The target is the DNA mismatch repair protein MutS from a Marinimicrobia bacterium, and the sequence used here may be a single domain of it. The binding site is a largely helical surface where arginines and lysines surround a small hydrophobic patch.

Target sequence: MEEPVELPIDGILDLHSFNPREIKSLISDYIEECVGRNITRIRIIHGKGTGILRRKVHAILRKNRFVESFRVAYDDSSATGATIVNLVNREGDR

Starting design, an 84-residue minibinder: MSELLRRAYEENYRIIDRFLELKERIENGETNDIEEAKRIAQELFDAWERAERSLPEEEQDEVDDKMDDHLTDVIEFVPRLEAQ

This is the structural model for those sequences.
Amino acid sequence: MEEPVELPIDGILDLHSFNPREIKSLISDYIEECVGRNITRIRIIHGKGTGILRRKVHAILRKNRFVESFRVAYDDSSATGATIVNLVNREGDR
Amino acid sequence: MSELLRRAYEENYRIIDRFLELKERIENGETNDIEEAKRIAQELFDAWERAERSLPEEEQDEVDDKMDDHLTDVIEFVPRLEAQ
Repeated sequence: MEEPVELPIDGILDLHSFNPREIKSLISDYIEECVGRNITRIRIIHGKGTGILRRKVHAILRKNRFVESFRVAYDDSSATGATIVNLVNREGDR
Repeated sequence: MSELLRRAYEENYRIIDRFLELKERIENGETNDIEEAKRIAQELFDAWERAERSLPEEEQDEVDDKMDDHLTDVIEFVPRLEAQ
């Protein structure tokens, strides 16, 4: 955002400003950075609309070995346009 | 190639062809059926997700590689049609 969290790995990845062709690698790279920093819960912001970006994101998450689970942000029916992702905990090194 | 993989390709391509035809008509000003474009996009992702549930990972990866550009085109096009 304006906090130039330029590449700060703070658990929030906003996809709105990225080229859709970069999304797969962007998500994979971001998750690996988060795992390496023991960030085990992240939020991926994909937008509301028709939900097709969300579905692409969910497909990528289903195949990522570091993802334990994910769901649309909470059970909030207002649809915030984000997905909460729980990542494996690197702390055990297992 | 396995029969499941062949069926996944056939289903996905059928839907992609419908999407591309509608997209071209919208771009040419022949129609403005945005709701149909959204519907077809959902159908494509439904079919894509079904393939993930029924194919081995190696074949899922093959389908993903082959379809990636098409899925991306849908992601680029459909959100631009949303009221904005």

On the target, Pro20, Ile52 and Leu53 form that patch, with Ala59 and the loop residue Thr50 nearby and Arg21, Lys24, Arg55, Lys56 and Lys63 supplying positive charge. The binder meets them with its second and third helices. All structures and binding outcomes here are computed, and none has been measured. Each variant carries one mutation and is compared with the reference, the best design up to that point, beginning with the starting design.

What happens with Phe45→Asp, which replaces a ring on the binder's second helix that packs against the target's Ile52, Arg55 and Lys56?

The variant is predicted to bind much more weakly and is set aside. No reliable pose emerges, so its contacts are unknown. Although the neighbors are basic, the ring probably suits them by covering Ile52 and the carbon stems of their side chains, which a short, charged aspartate cannot do.

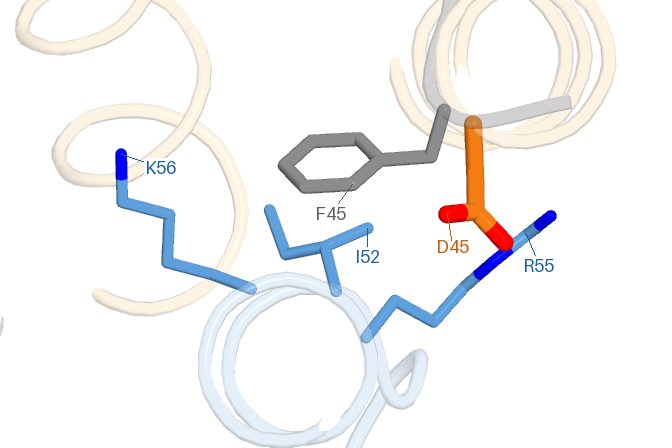
Phe45→Asp laid onto the reference pose near the target's Ile52, Arg55 and Lys56, with the old side chain gray, the new one orange and target residues blue. In every panel, a dashed line is a polar contact in that particular model; the description keeps to bonds found in a majority of the models.

Next door, the binder's Asp46 forms a salt bridge with the target's Arg55. How does Asp46→Ile fare?

Predicted binding is greatly reduced, and the reference stays. Again the complex cannot be modelled with confidence. Isoleucine cannot pair with arginine, so the lost salt bridge is the likely cause.

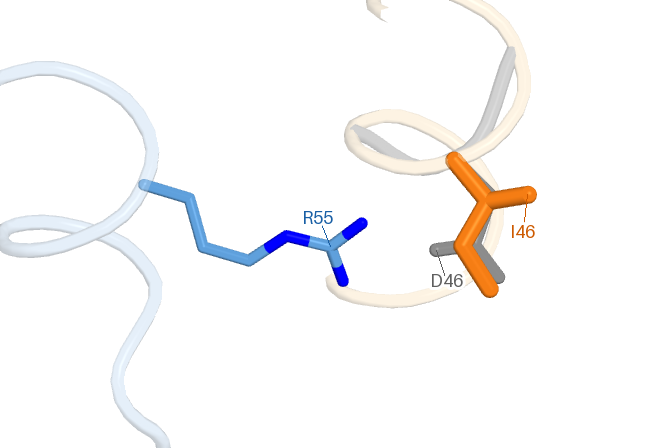
Asp46→Ile laid onto the reference pose beside the target's Arg55.

The binder's Gln42 hydrogen-bonds to the target's Arg55 and to the backbone of Thr50. What does Gln42→Ile do?

It is predicted to improve binding, and this variant becomes the reference. Ile42 gives up both hydrogen bonds and rests against Thr50, while the binder's Glu49 gains packing against Arg55. A compact nonpolar contact may be worth more here than hydrogen bonds that must compete with water.

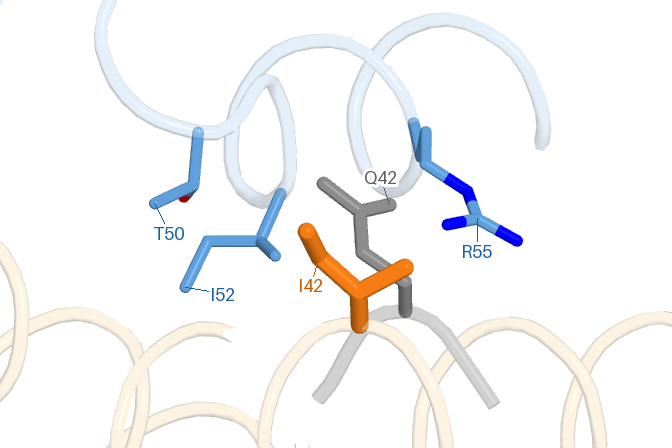
Gln42→Ile with the target's Thr50, Ile52 and Arg55.

In this reference, the binder's Phe45 lies against the target's Ile52 and Arg55. What comes of Phe45→Leu?

The mutation is predicted to impair binding severely and is dropped. The model finds no dependable pose. Since leucine is also hydrophobic, the position seems to need the size or flat face of the ring as well.

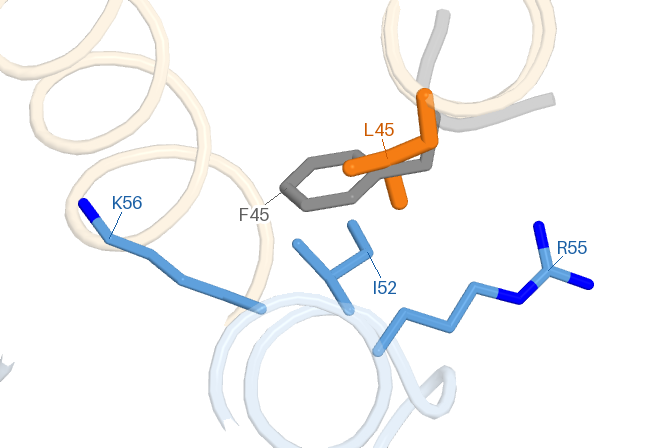
Phe45→Leu near the target's Ile52, Arg55 and Lys56.

The binder's Glu52, initially paired with the target's Arg62, now only grazes that residue and Ala59. What is the effect of Glu52→Met?

This variant is predicted to bind more tightly and takes over as the reference, with Ile42 retained. Met52 makes no lasting contact with the target, and the binder's Thr72 loses a hydrogen bond to the target's Lys56. The contacts do not explain the gain.

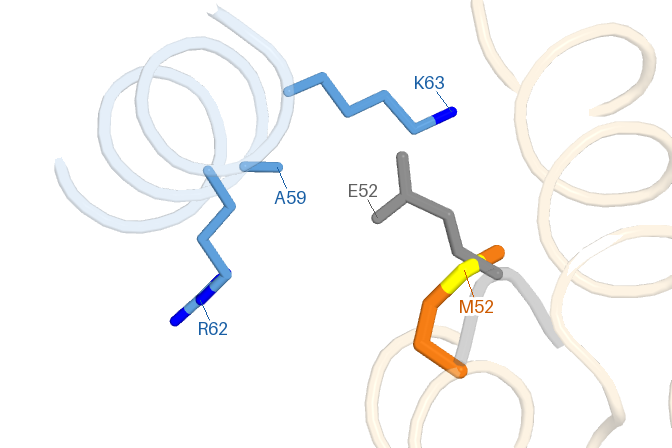
Glu52→Met with the target's Ala59, Arg62 and Lys63.

On the binder's third helix, Thr72 sits against the target's Pro20 and Arg21. How does Thr72→Asn compare?

Predicted binding is essentially unchanged, so threonine stays. Asn72 keeps both packing contacts and adds a hydrogen bond to the target's Lys56. Either small polar residue appears to fit, and the extra bond may merely replace one with water.

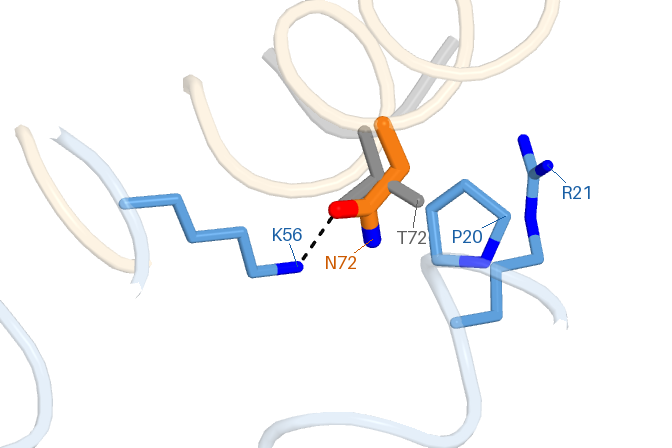
Thr72→Asn with the target's Pro20, Arg21 and Lys56.

The binder's Ile42 packs against the target's Thr50. What follows from Ile42→His?

The variant is predicted to bind far worse, and isoleucine is kept. His42 hydrogen-bonds to the Thr50 backbone, touches Ile52 and forms hydrogen bonds with Arg55, one involving backbone. The binder's Ala41, Phe45 and Val78 gain packing on the target's Ile52, Lys56 and Thr50 respectively, though Phe45 loses a backbone hydrogen bond to Arg55. These added contacts do not account for the drop, but burying a polar ring may cost more than they repay.

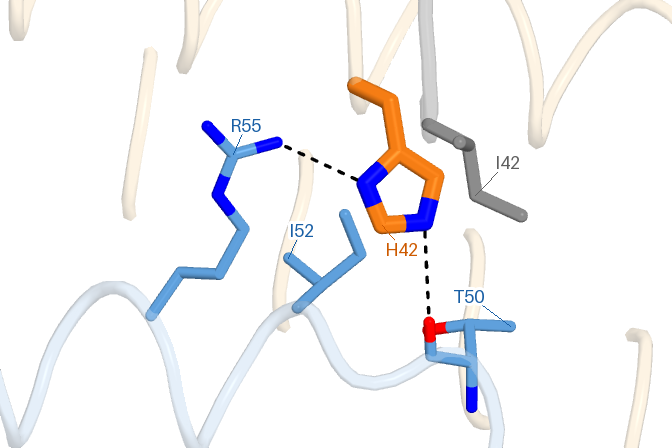
Ile42→His with the target's Thr50, Ile52 and Arg55.

What about Phe45→Ala, where the binder's phenylalanine packs on the target's Ile52 and Arg55 and has that backbone hydrogen bond to Arg55?

Predicted binding falls sharply, and the mutation is discarded. There is no trustworthy pose to inspect. A lone methyl group would leave the surface under the ring uncovered, consistent with the aspartate and leucine results.

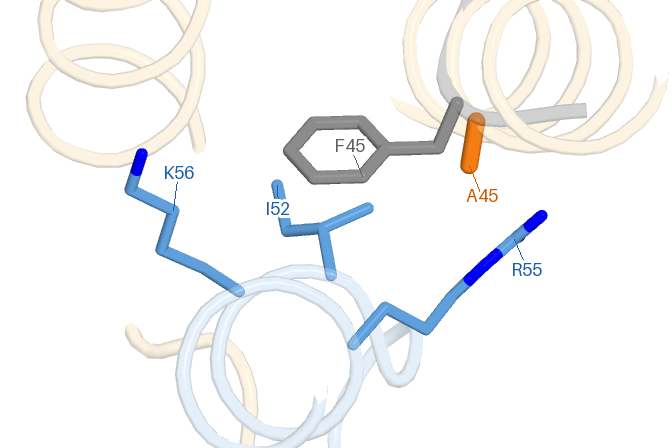
Phe45→Ala laid onto the reference pose near the target's Ile52, Arg55 and Lys56.

The binder's Arg53, on the second helix, has no steady contact with the target. Does Arg53→Lys make a difference?

The variant is predicted to bind about as well as the reference, which stands. Lys53 makes no persistent contact either. Exchanging one positive side chain for another outside the interface probably changes little that the target encounters.

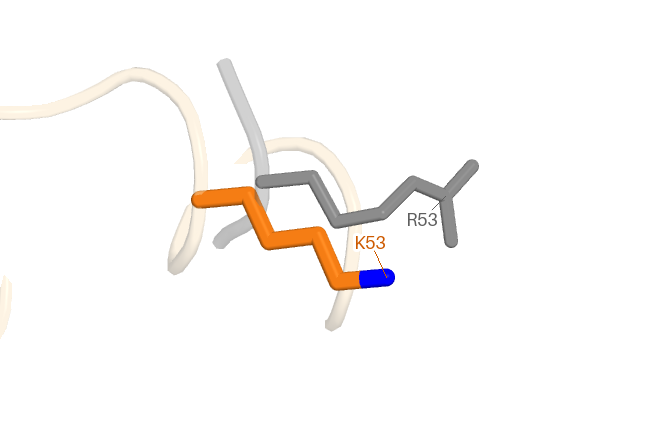
Arg53→Lys, with no target residue close enough to be drawn.

The binder's Asp69 makes a salt bridge with the target's Arg21. Where does Asp69→Thr lead?

Predicted binding stays about level, and aspartate remains. Thr69 loses the bridge and forms nothing lasting in its place. The binder's Asp73 and Glu76 also pair with Arg21 in the starting design, which may make this bridge redundant.

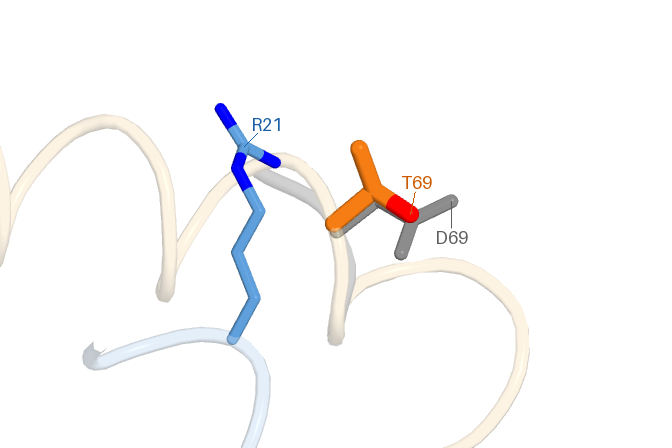
Asp69→Thr beside the target's Arg21.

Farther along the third helix, the binder's Pro79 makes no consistent contact with the target. What results from Pro79→Gln?

Predicted binding is improved, and Gln79 joins Ile42 and Met52 in a new reference. The glutamine only brushes the target's Pro20 and Leu53. Proline lacks the backbone NH used in helical hydrogen bonding, so replacing it may steady this stretch, though the light new contacts could also contribute.

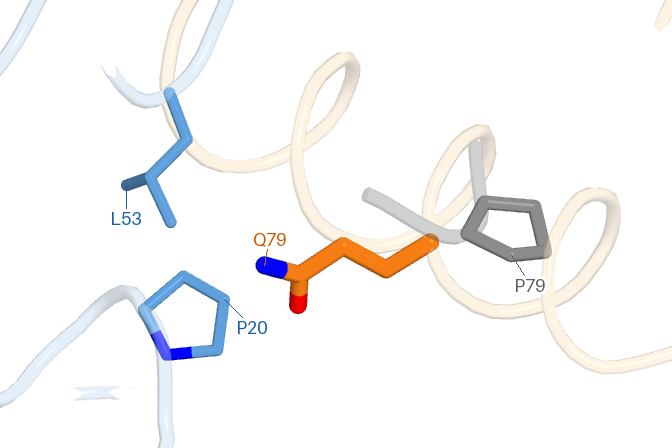
Pro79→Gln with the target's Pro20 and Leu53.

With Gln79 in place, the binder's Ile42 still rests on the target's Thr50. How does Ile42→His fare in this setting?

Once more it is predicted to bind much more weakly and is not adopted. His42 makes the same contacts with the target's Thr50, Ile52 and Arg55, and the earlier gains and loss elsewhere recur. This time the binder's Val78 also loses its packing on Ile52. The repeat suggests a preference local to position 42.

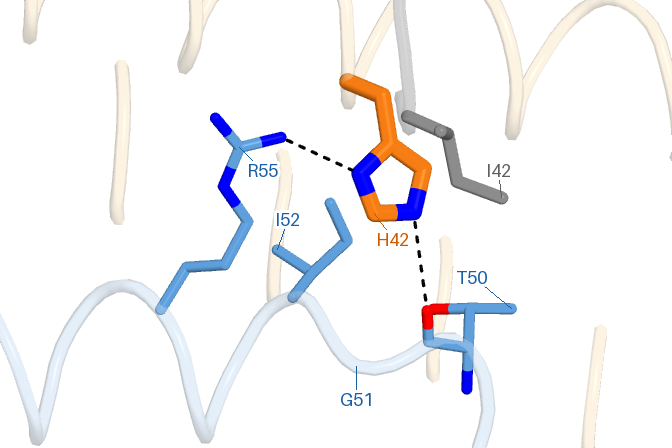
Ile42→His with the target's Thr50, Gly51, Ile52 and Arg55.

What does Asp69→Pro do, at the binder position that forms a salt bridge with the target's Arg21?

It leaves predicted binding roughly unchanged, and the reference holds. Pro69 has no stable target contact, supporting the idea that this bridge is dispensable. The tolerance of proline here also cautions against assuming that helix stability alone explains the gain at position 79.

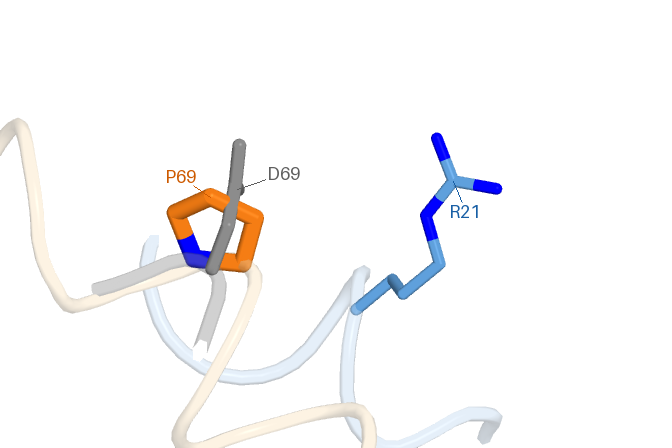
Asp69→Pro beside the target's Arg21.

The binder's Ile75 nestles among the target's Pro20, Ile52, Leu53 and Lys56. What is the outcome of Ile75→Trp?

The mutation is predicted to impair binding heavily, so isoleucine stays. No convincing pose is found. Isoleucine probably fills this hydrophobic hollow already, leaving too little room for tryptophan's double ring.

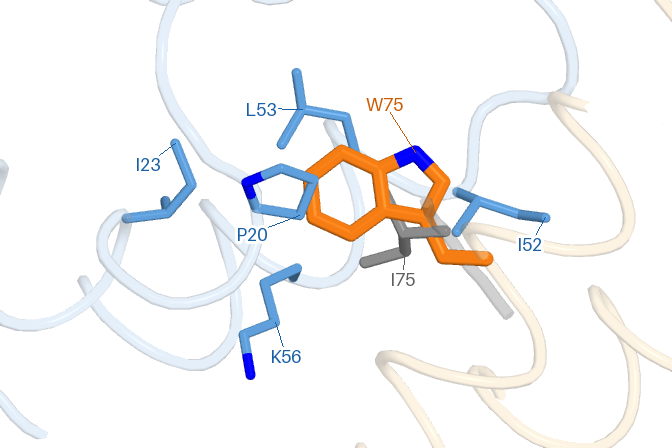
Ile75→Trp near the target's Pro20, Ile23, Ile52, Leu53 and Lys56.

How does Ile42→Asp compare, replacing the binder side chain that packs on the target's Thr50?

The variant is predicted to bind far worse and is set aside. Asp42 forms a salt bridge with the target's Arg55 but no longer packs on Thr50. Glutamine, histidine and aspartate all bond to Arg55 and all trail isoleucine, which suggests that nonpolar packing counts for more at this spot.

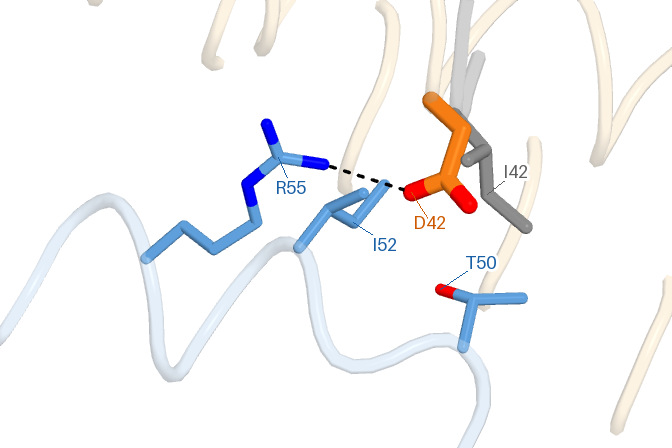
Ile42→Asp with the target's Thr50, Ile52 and Arg55.

The binder's Phe45 still covers the target's Ile52 and Arg55, with a backbone hydrogen bond to the latter. What happens with Phe45→Gln?

Predicted binding is greatly reduced, and phenylalanine is retained. The model cannot place this variant reliably. Like aspartate, leucine and alanine, glutamine lacks the broad aromatic face that this surface appears to favor.

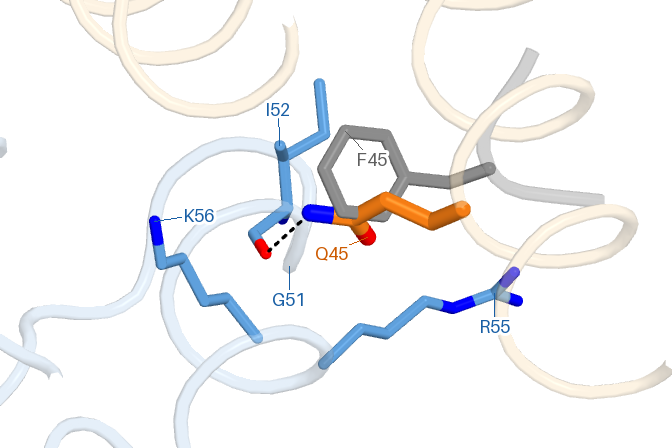
Phe45→Gln near the target's Gly51, Ile52, Arg55 and Lys56.

The best design overall carries Gln42→Ile, Glu52→Met and Pro79→Gln. It is predicted to bind far more tightly than the starting design, and its interface is modelled with confidence.

Final sequence: MSELLRRAYEENYRIIDRFLELKERIENGETNDIEEAKRIAIELFDAWERAMRSLPEEEQDEVDDKMDDHLTDVIEFVQRLEAQ

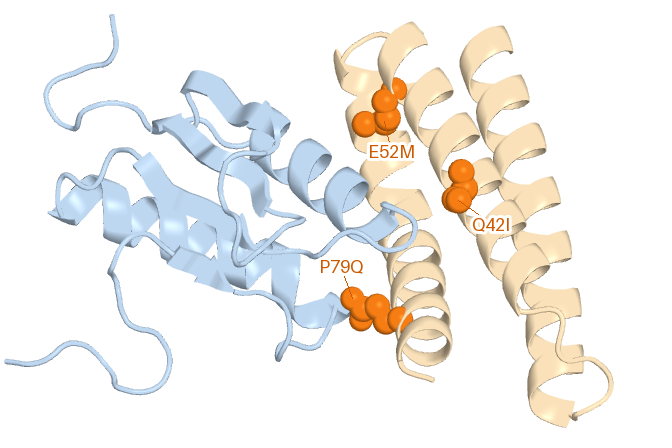
The whole final complex, with the target pale blue, the binder pale orange and the side chains that differ from the start as orange spheres.

What does this target want from a binder?

The predictions favor a hydrophobic center bordered by acidic residues. The binder needs the aromatic Phe45 over the target's Ile52 and Arg55, a moderately sized aliphatic residue such as Ile75 in the hollow by Pro20 and Leu53, and the nonpolar Ile42 against Thr50. Among the binder's charges, Asp46 matters as a partner for the target's Arg55, whereas Asp69 is replaceable. The other salt bridges in the final model, to the target's Arg21, Lys24, Arg55, Lys56 and Lys63, were not tested individually.

At the margins, the predictions prefer Met52 and Gln79 in the binder, for less certain reasons, and accept conservative changes at positions 53 and 72. They argue against shrinking or adding polarity to position 45, removing the acid at 46, crowding 75 with tryptophan, or putting a polar residue at 42, even one that gains hydrogen bonds or a salt bridge.